# Side-chain replacements in a nanobody against a cyanobacterial DUF4864 protein

The surface this nanobody covers, on a DUF4864 domain-containing protein from Cyanobacteriota, is part helix and part strand, with loops at its edges. The helices mix hydrophobic side chains with polar amides, while the strands offer mostly nonpolar groups.

Target sequence: MEINDSDTIAIRAVIESQLAAFQKDDAQTAFTFASPGIQAQFPTPESFMRMVMLNYPAVYRPRSVVFEKITTIQDNITQPVLLLSPHGVPLRALYFMEQQLDDIWRINGCILVSVEAEII

Starting nanobody: EVQLLESGGGLVQPGGSLRLSCAASGFTIGEYLMYWVRQAPGKGPEWVSTIIAFNNRGYYADSVKGRFTISRDNSKNTLYLQMNSLRAEDTAVYYCAKPTDDEYDGLTLYRGQGTLVTVSS

In silico complex, binder last:
């Protein structure tokens, strides 16, 4: 994994900014943090936010957020984030990150997994 | 009404292949994260694979990576799991699952009835 401290800070900032945009129901801002490949799949930022609300309620409204050590999963630079759901249940979001040609990081995918050992 | 109907399980020899299907109704399968989860006798549920909403990128547990492939066909509203190089430890009931708004445990998944895969000589 070829990630320096500057990349770590940038990746965290991208994810924190998107989470903050969800808190404000700011679909347009939240959409800007998605990779071009993700953006191409949604006709509007509002359709993207609907997808997040349907599939990622703990990302949409986390009660707490803890960043874990960056890793690599299937050749994807991956930022695991420990989330507490709106109902107080812990789970892990795996953010698959993509660095753009201008060195800016974007979110290229996310899956939710249980924090219990069965996922690893 | 949401329904997930798994099929394609059966008895297979080690090294063999099976393709599981999950026919979805009551929702558009391409709009959701979809999961395959399995449960071996006497064990808790184990995540197998996930496919991301609105595209075909799949992610896999280390125990099945390189052997299993998740896919979907949106025109048939159906999720698939292609299982190759099957091993005895793959014996389990396999469930497809989707997220739901029913949040009694945080990562809320609606599952189908399951389909049994038995890998035995």
């Amino acid at each position: 994994m070829e990630i320096n401290d500057s990349d770590t800070i940038a990746i965290r900032a991208v994810i924190e900014s998107q989470l903050a945009a969800f808190q404000k129901d700011d679909a347009q801002t939240a959409f800007t943090f998605a990779s071009p490949g993700i953006q191409a799949q949604f006709p509007t930022p509002e359709s993207f936010m609907r997808m997040v609300m349907l599939n990622y309620p703990a990302v949409y409204r986390p009660r707490s957020v803890v960043f874990e050590k960056i890793t690599t999963i299937q050749d994807n630079i991956t930022q695991p984030v420990l989330l507490l759901s709106p109902h107080g249940v812990p789970l892990r979001a795996l953010y698959f990150m993509e660095q753009q040609l201008d060195d800016i990081w974007r979110i290229n995918g996310c899956i939710l997994v249980s924090v219990e050992a069965e996922i690893i | 009404e949401v329904q997930l109907l798994e099929s394609g399980g059966g008895l297979v020899q080690p090294g063999g292949s099976l393709r599981l299907s999950c026919a979805a109704s009551g929702f558009t399968i391409g709009e959701y994260l979809m999961y395959w989860v399995r449960q071996a006798p006497g064990k808790g549920p184990e995540w197998v694979s996930t496919i991301i909403a609105f595209n075909n990128r799949g992610y896999y547990a280390d125990s099945v990576k390189g052997r299993f492939t998740i896919s979907r066909d949106n025109s048939k509203n159906t999720l698939y799991l292609q299982m190759n190089s099957l091993r005895a430890e793959d014996t389990a009931v396999y469930y497809c699952a989707k997220p739901t708004d029913d949040e009694y445990d945080g990562l809320t998944l609606y599952r189908g009835q399951g389909t049994l895969v038995t890998v035995s000589s």

Residues are numbered sequentially along each chain, not by an antibody scheme. At the start, binder CDR1 lies against the helical target residues L54 and N55. CDR2 stretches from target F42 and M51 to the strand residues F96 and I111, and CDR3 meets target H87, L112 and V113.

All structures and effects on binding described here are computational predictions, not measurements. Each mutant is built on and compared with the current lead, initially the starting nanobody.

## 1. F54Q/G106Y

Binder F54 in CDR2 rests against target F42 and M51, while G106 in CDR3 only grazes target S85, V89 and L91. With both replaced, computed binding goes down. No reliable pose emerges. Losing an aromatic ring from a hydrophobic patch is a plausible cause, although the added bulk at position 106 may also matter.

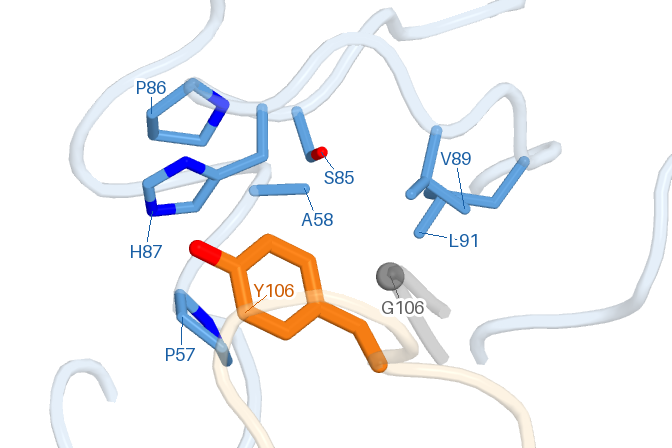
G106Y near target S85, H87, V89 and L91, with the old side chain in gray, the new one in orange and target residues in blue. Only one of the repeated predictions is pictured each time, with dashes for its possible hydrogen bonds; some don't hold up in repeat predictions, and the text doesn't count them.

## 2. Y35N

In CDR1, binder Y35 forms a hydrogen bond to the backbone of target L112. Asparagine here is predicted to diminish binding greatly, and the nanobody can no longer be placed with confidence. The shorter side chain probably cannot fill the space or provide the support that the ring does.

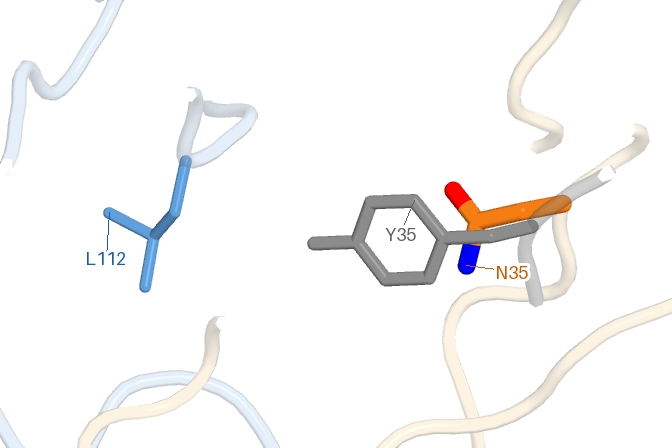
Y35N beside target L112.

## 3. Y32K/Y59F

Binder Y32 contacts target L54, and binder Y59 lies on target F96 and I111. Computed binding falls sharply for this pair, leaving the pose uncertain. Lysine brings a charge next to a leucine and phenylalanine removes a hydroxyl, so either could be responsible.

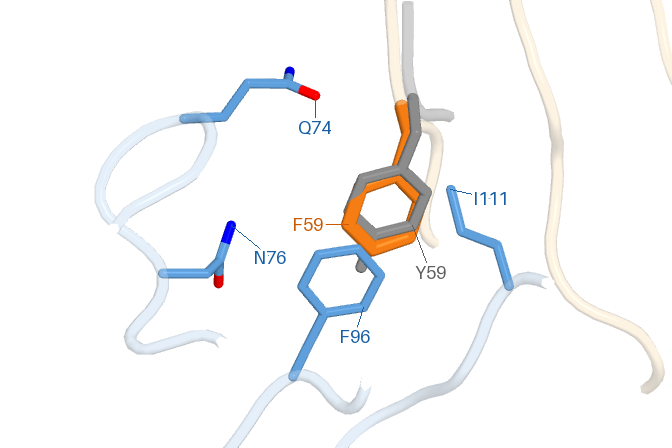
Y59F among target Q74, N76, F96 and I111.

## 4. F54L

This mutant changes only binder F54, the ring against target F42 and M51. The result is a large drop in computed binding, with no dependable pose. Since leucine is also nonpolar, the patch seems to need the size or flat shape of an aromatic ring as well.

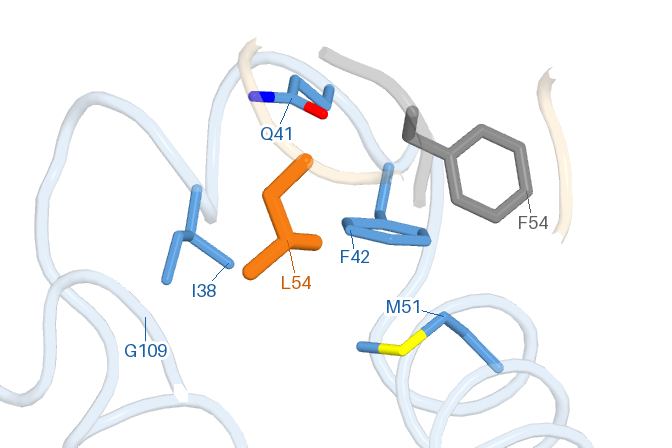
F54L with target I38, Q41, F42 and M51.

## 5. Y59W

Tryptophan replaces binder Y59, which covers target F96 and I111. Computed binding goes down steeply. No trustworthy arrangement is available to inspect, but the larger ring may fit poorly against the strands. The starting nanobody remains the current lead.

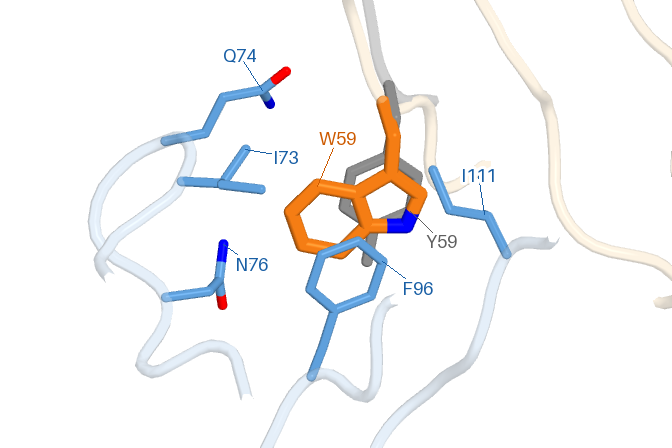
Y59W near target Q74, F96 and I111.

## 6. L33N

Binder L33 in CDR1 leans on target N55 and Y56, and its backbone hydrogen-bonds to the former. The replacement is predicted to boost binding, and this mutant becomes the current lead.

Asparagine keeps those contacts and adds a hydrogen bond to target Y56, suggesting that a small polar group suits this spot. The pose shifts: binder Y35 loses its bond to target L112, and binder W47 and T50 leave target I111. The bond from Y35 thus appears dispensable, even though replacing that residue is costly.

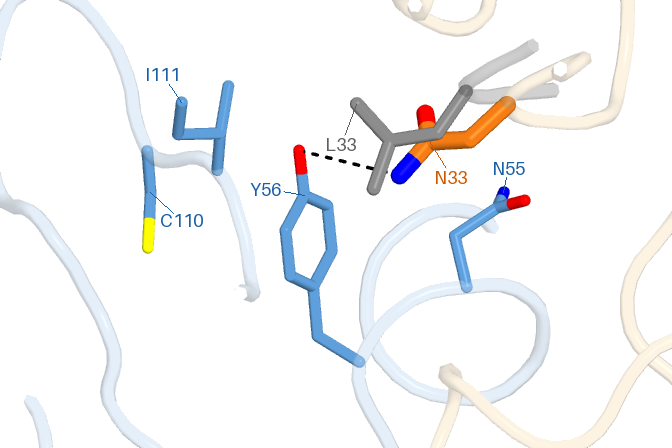
L33N with target N55, Y56, C110 and I111.

## 7. E31D/N33L

In the current lead, binder E31 forms a salt bridge with target R50, and binder N33 bonds to target Y56. Shortening the acid and restoring leucine sends computed binding far down. Both interactions disappear, although binder Y35 and W47 regain their earlier contacts. The drop exceeds the gain from L33N, which suggests that the shorter reach of aspartate adds to the cost.

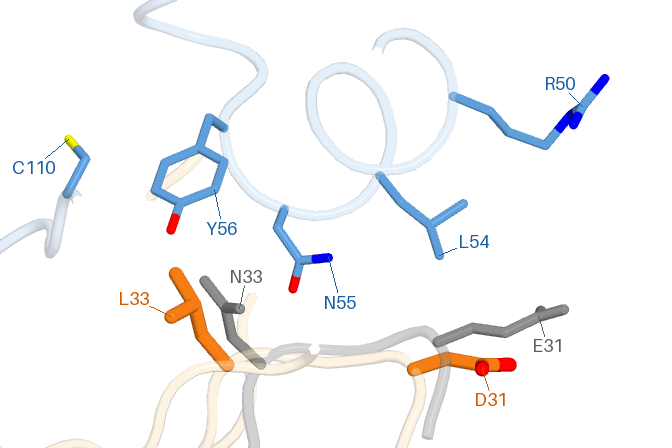
E31D and N33L near target R50, L54, N55 and Y56.

## 8. Y104R

Binder Y104 in CDR3 sits against target P57. With arginine there, computed binding is essentially unchanged, and the current lead stays. The arginine finds no stable partner. In a shifted pose, contacts gained by binder Y35, W47 and T108 may offset packing lost by binder N33 and L107.

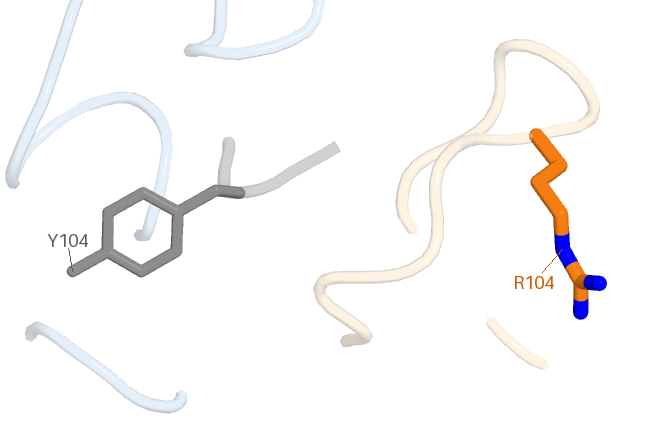
Y104R, with the old binder superimposed on the new pose and no target residue near enough to draw.

## 9. F54Y/G106E

Binder F54 contacts target F42 and M51, while binder G106 now brushes target N55, P57 and L112. Together the replacements are predicted to boost binding greatly, and both are carried forward.

Tyrosine retains the ring's contacts and extends them to target I38 and Q41, whereas the glutamate only skims target V89, P90 and L91. As the pose shifts, the binder framework engages: W47 meets target I111 and V113, and binder D62 pairs its backbone with that of target E118. A ring with a polar tip plausibly suits this partly polar helical patch, but neither replacement is tested alone.

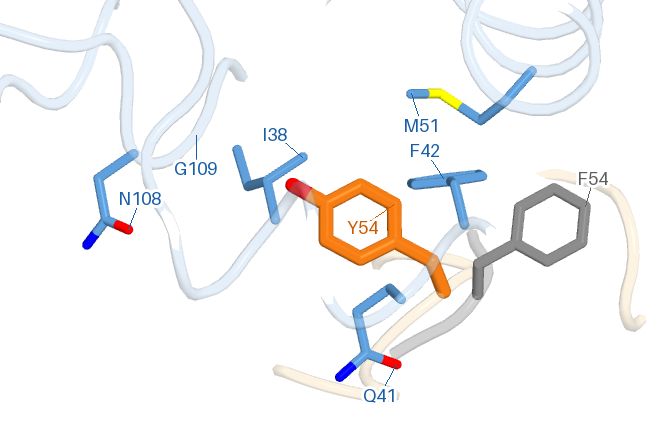
F54Y among target I38, Q41, F42 and M51.

## 10. Y104S/E106R

Binder Y104 now has no lasting target contact, and binder E106 lies at the fringe of target V89, P90 and L91. Computed binding holds level, so neither replacement is kept. Serine remains unengaged, arginine just reaches target V89, and binder Y35 regains its bond. Tolerance of a charge reversal suggests that position 106 does not depend on an acid.

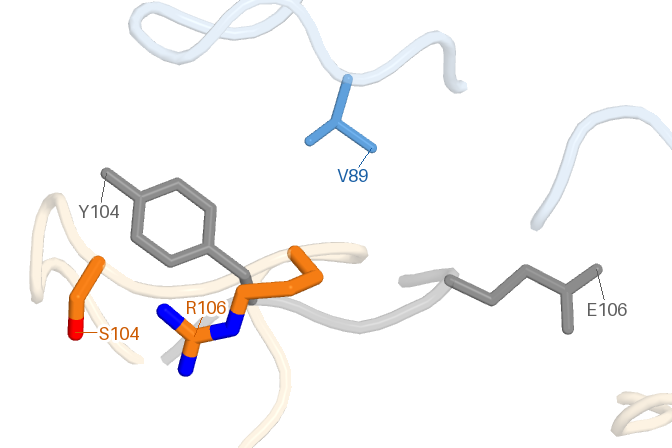
Y104S and E106R with target V89, the old binder overlaid on the new pose.

## 11. N33L/Y104G

This pair replaces binder N33, the hydrogen-bond partner of target Y56, and the unengaged binder Y104. It is predicted to diminish binding. Leucine touches target Y56 without bonding to it, and glycine is only marginally near target H87. Some bonds form elsewhere, but binder Y54 loses target I38 and binder D101 loses target H87. A cost from N33L agrees with mutant 6, and glycine may also loosen CDR3.

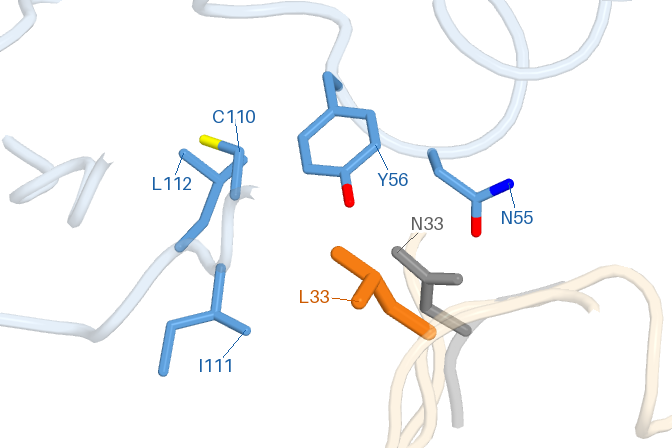
N33L near target N55, Y56, I111 and L112.

## 12. P99N/D102E

In CDR3, binder P99 presses against target N55, and binder D102 makes glancing contact with target H87. Computed binding drops a long way. Asparagine bonds to the backbone of target N55, but glutamate has no steady partner, and the framework loses contacts with target E118 and I119. Proline's rigidity may help to orient the binder, though the two replacements cannot be separated.

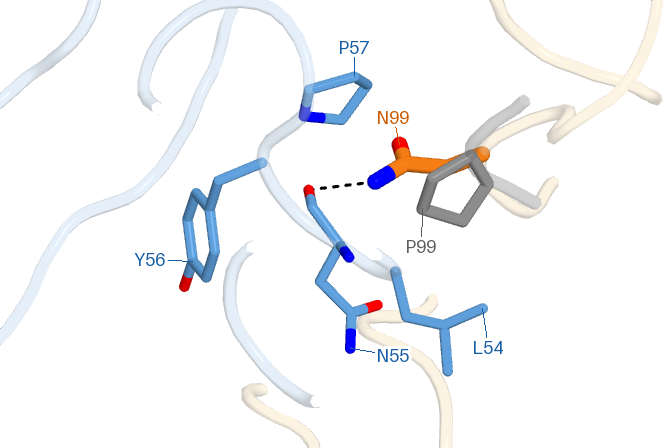
P99N beside target L54, N55, Y56 and P57.

## 13. P99A/D102Y

The same binder residues, next to target N55 and H87 respectively, become alanine and tyrosine. Computed binding goes down. Both new side chains lie against those neighbours, yet the pose moves and the backbone bonds from binder D62 to target E118 and from binder D101 to target H87 are lost. This again fits a structural role for proline without isolating it.

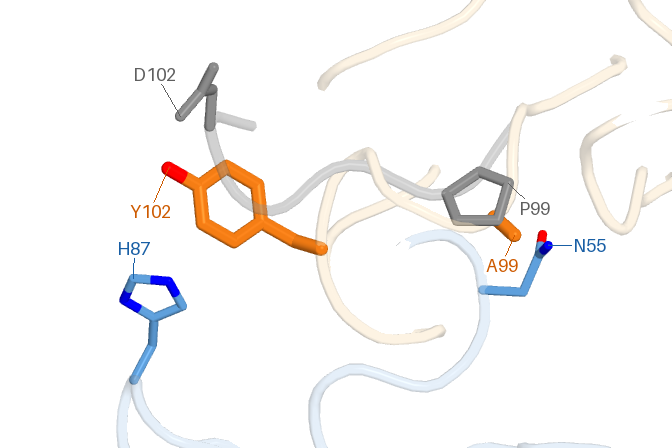
P99A and D102Y with target N55 and H87, the old binder overlaid on the new pose.

## 14. N55L/Y104G

Neither the binder's own N55, in CDR2, nor its Y104 holds a steady target contact in the current lead. Replacing them is predicted to diminish binding severely. Leucine settles on target Q41, and in the altered pose binder Y54 loses target I38 and Q41, while binder R57 bonds to target N108. Leucine may displace its aromatic neighbour, with glycine's flexibility possibly contributing.

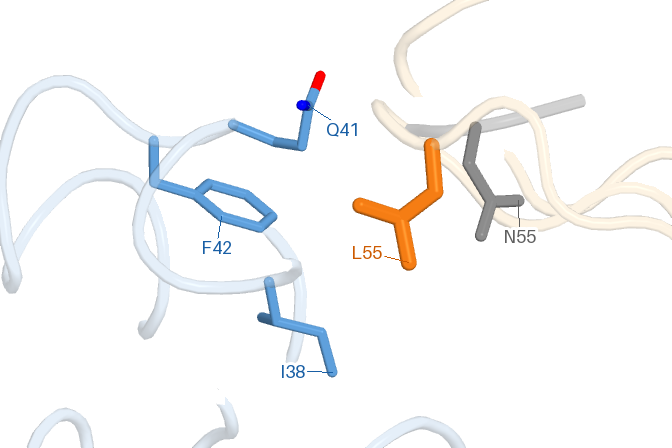
Binder N55L near target I38, Q41 and F42.

## 15. I29F/D101E

Binder I29 in CDR1 has no persistent target contact, and binder D101 bonds through its backbone to target H87. Computed binding goes up, making this mutant the current lead. Phenylalanine likewise stays off the target, glutamate keeps the backbone bond, and binder E31 gains contact with target L54. These contacts explain little, although a subtle reshaping of either loop is possible.

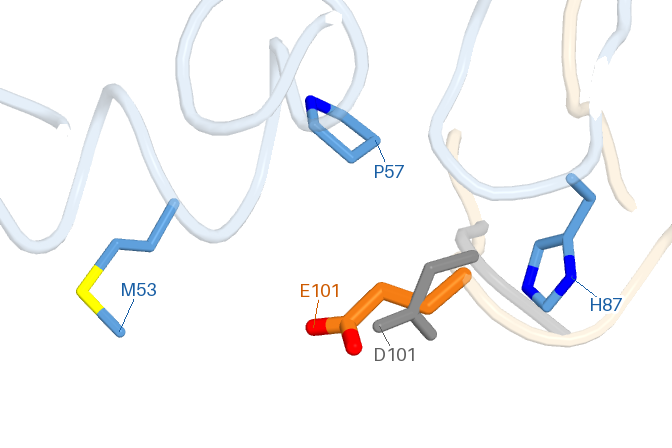
D101E with target M53, P57 and H87.

## 16. Y35D/Y59D

Binder Y35 now only grazes target L112, while binder Y59 still covers target F96 and I111. With aspartate at both positions, computed binding plunges and no reliable pose remains. Short, charged side chains probably suit these nonpolar strands poorly, and both positions are also sensitive when changed singly.

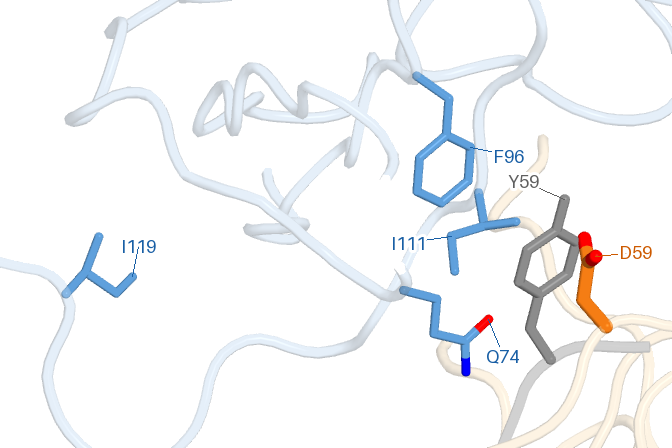
Y59D among target Q74, F96, I111 and I119.

## 17. D105N/L107F

Binder D105 lightly touches target V89, and binder L107 rests on target V113 and S114. Computed binding stays about the same, and the current lead is retained. Asparagine remains peripheral, while phenylalanine also reaches target L91. The added contact brings no evident benefit in this pairing.

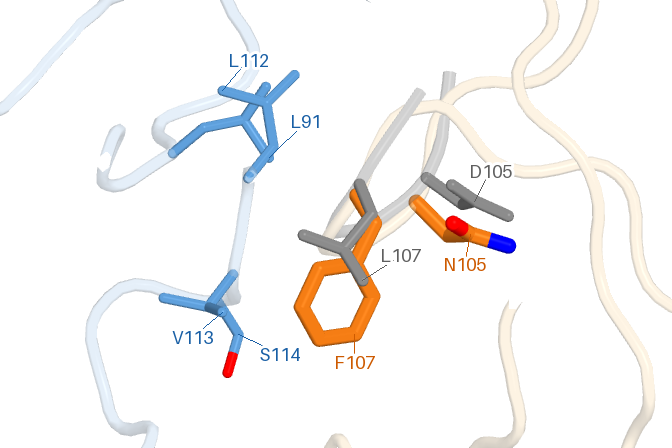
D105N and L107F near target L91, L112, V113 and S114.

## The highest-ranked design

Mutant 15 ranks best in the series. It carries I29F/L33N/F54Y/D101E/G106E, has a confidently modelled interface, and is predicted to bind far better than the starting nanobody.

Final sequence: EVQLLESGGGLVQPGGSLRLSCAASGFTFGEYNMYWVRQAPGKGPEWVSTIIAYNNRGYYADSVKGRFTISRDNSKNTLYLQMNSLRAEDTAVYYCAKPTEDEYDELTLYRGQGTLVTVSS

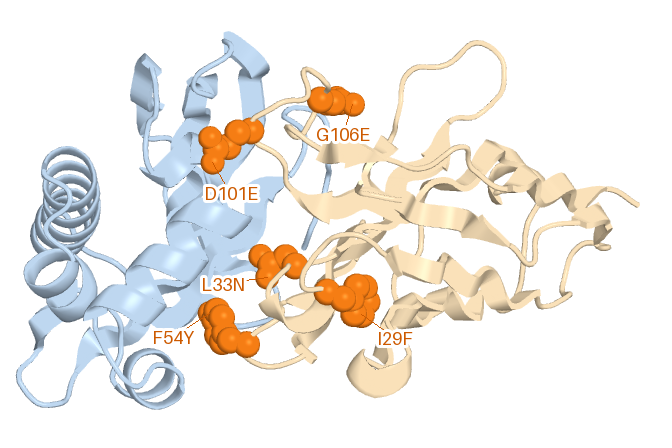
The whole final complex, with the target in pale blue, the binder in pale orange and side chains that differ from the start as orange spheres.

## What the target wants from a binder

On the helices, the predictions favor an aromatic ring at binder position 54 against target F42 and M51. Tyrosine is the best-supported choice, although it enters alongside G106E. They also favor asparagine at binder position 33, bonding to target Y56, and probably the reach of glutamate at 31 for a salt bridge with target R50. Binder Y32 is best left against target L54.

On the strands, they favor tyrosine at binder position 59, over target F96 and I111, and at 35, even where its direct contact is faint. Proline at binder position 99 appears worth keeping. In the final model, framework residues W47, D62 and K65 also hold the target's C-terminal end, though none is tested by replacement. Binder positions 104 to 107 tolerate several changes with little predicted effect.

The predictions argue against leucine at binder position 33 or 54, tryptophan at 59, and short polar side chains in place of the strand-facing tyrosines. Leucine at 55 and glycine at 104 are suspect, on the evidence of paired replacements only. More generally, a new local contact can accompany weaker computed binding when established contacts are lost, so each replacement is best judged across the whole interface.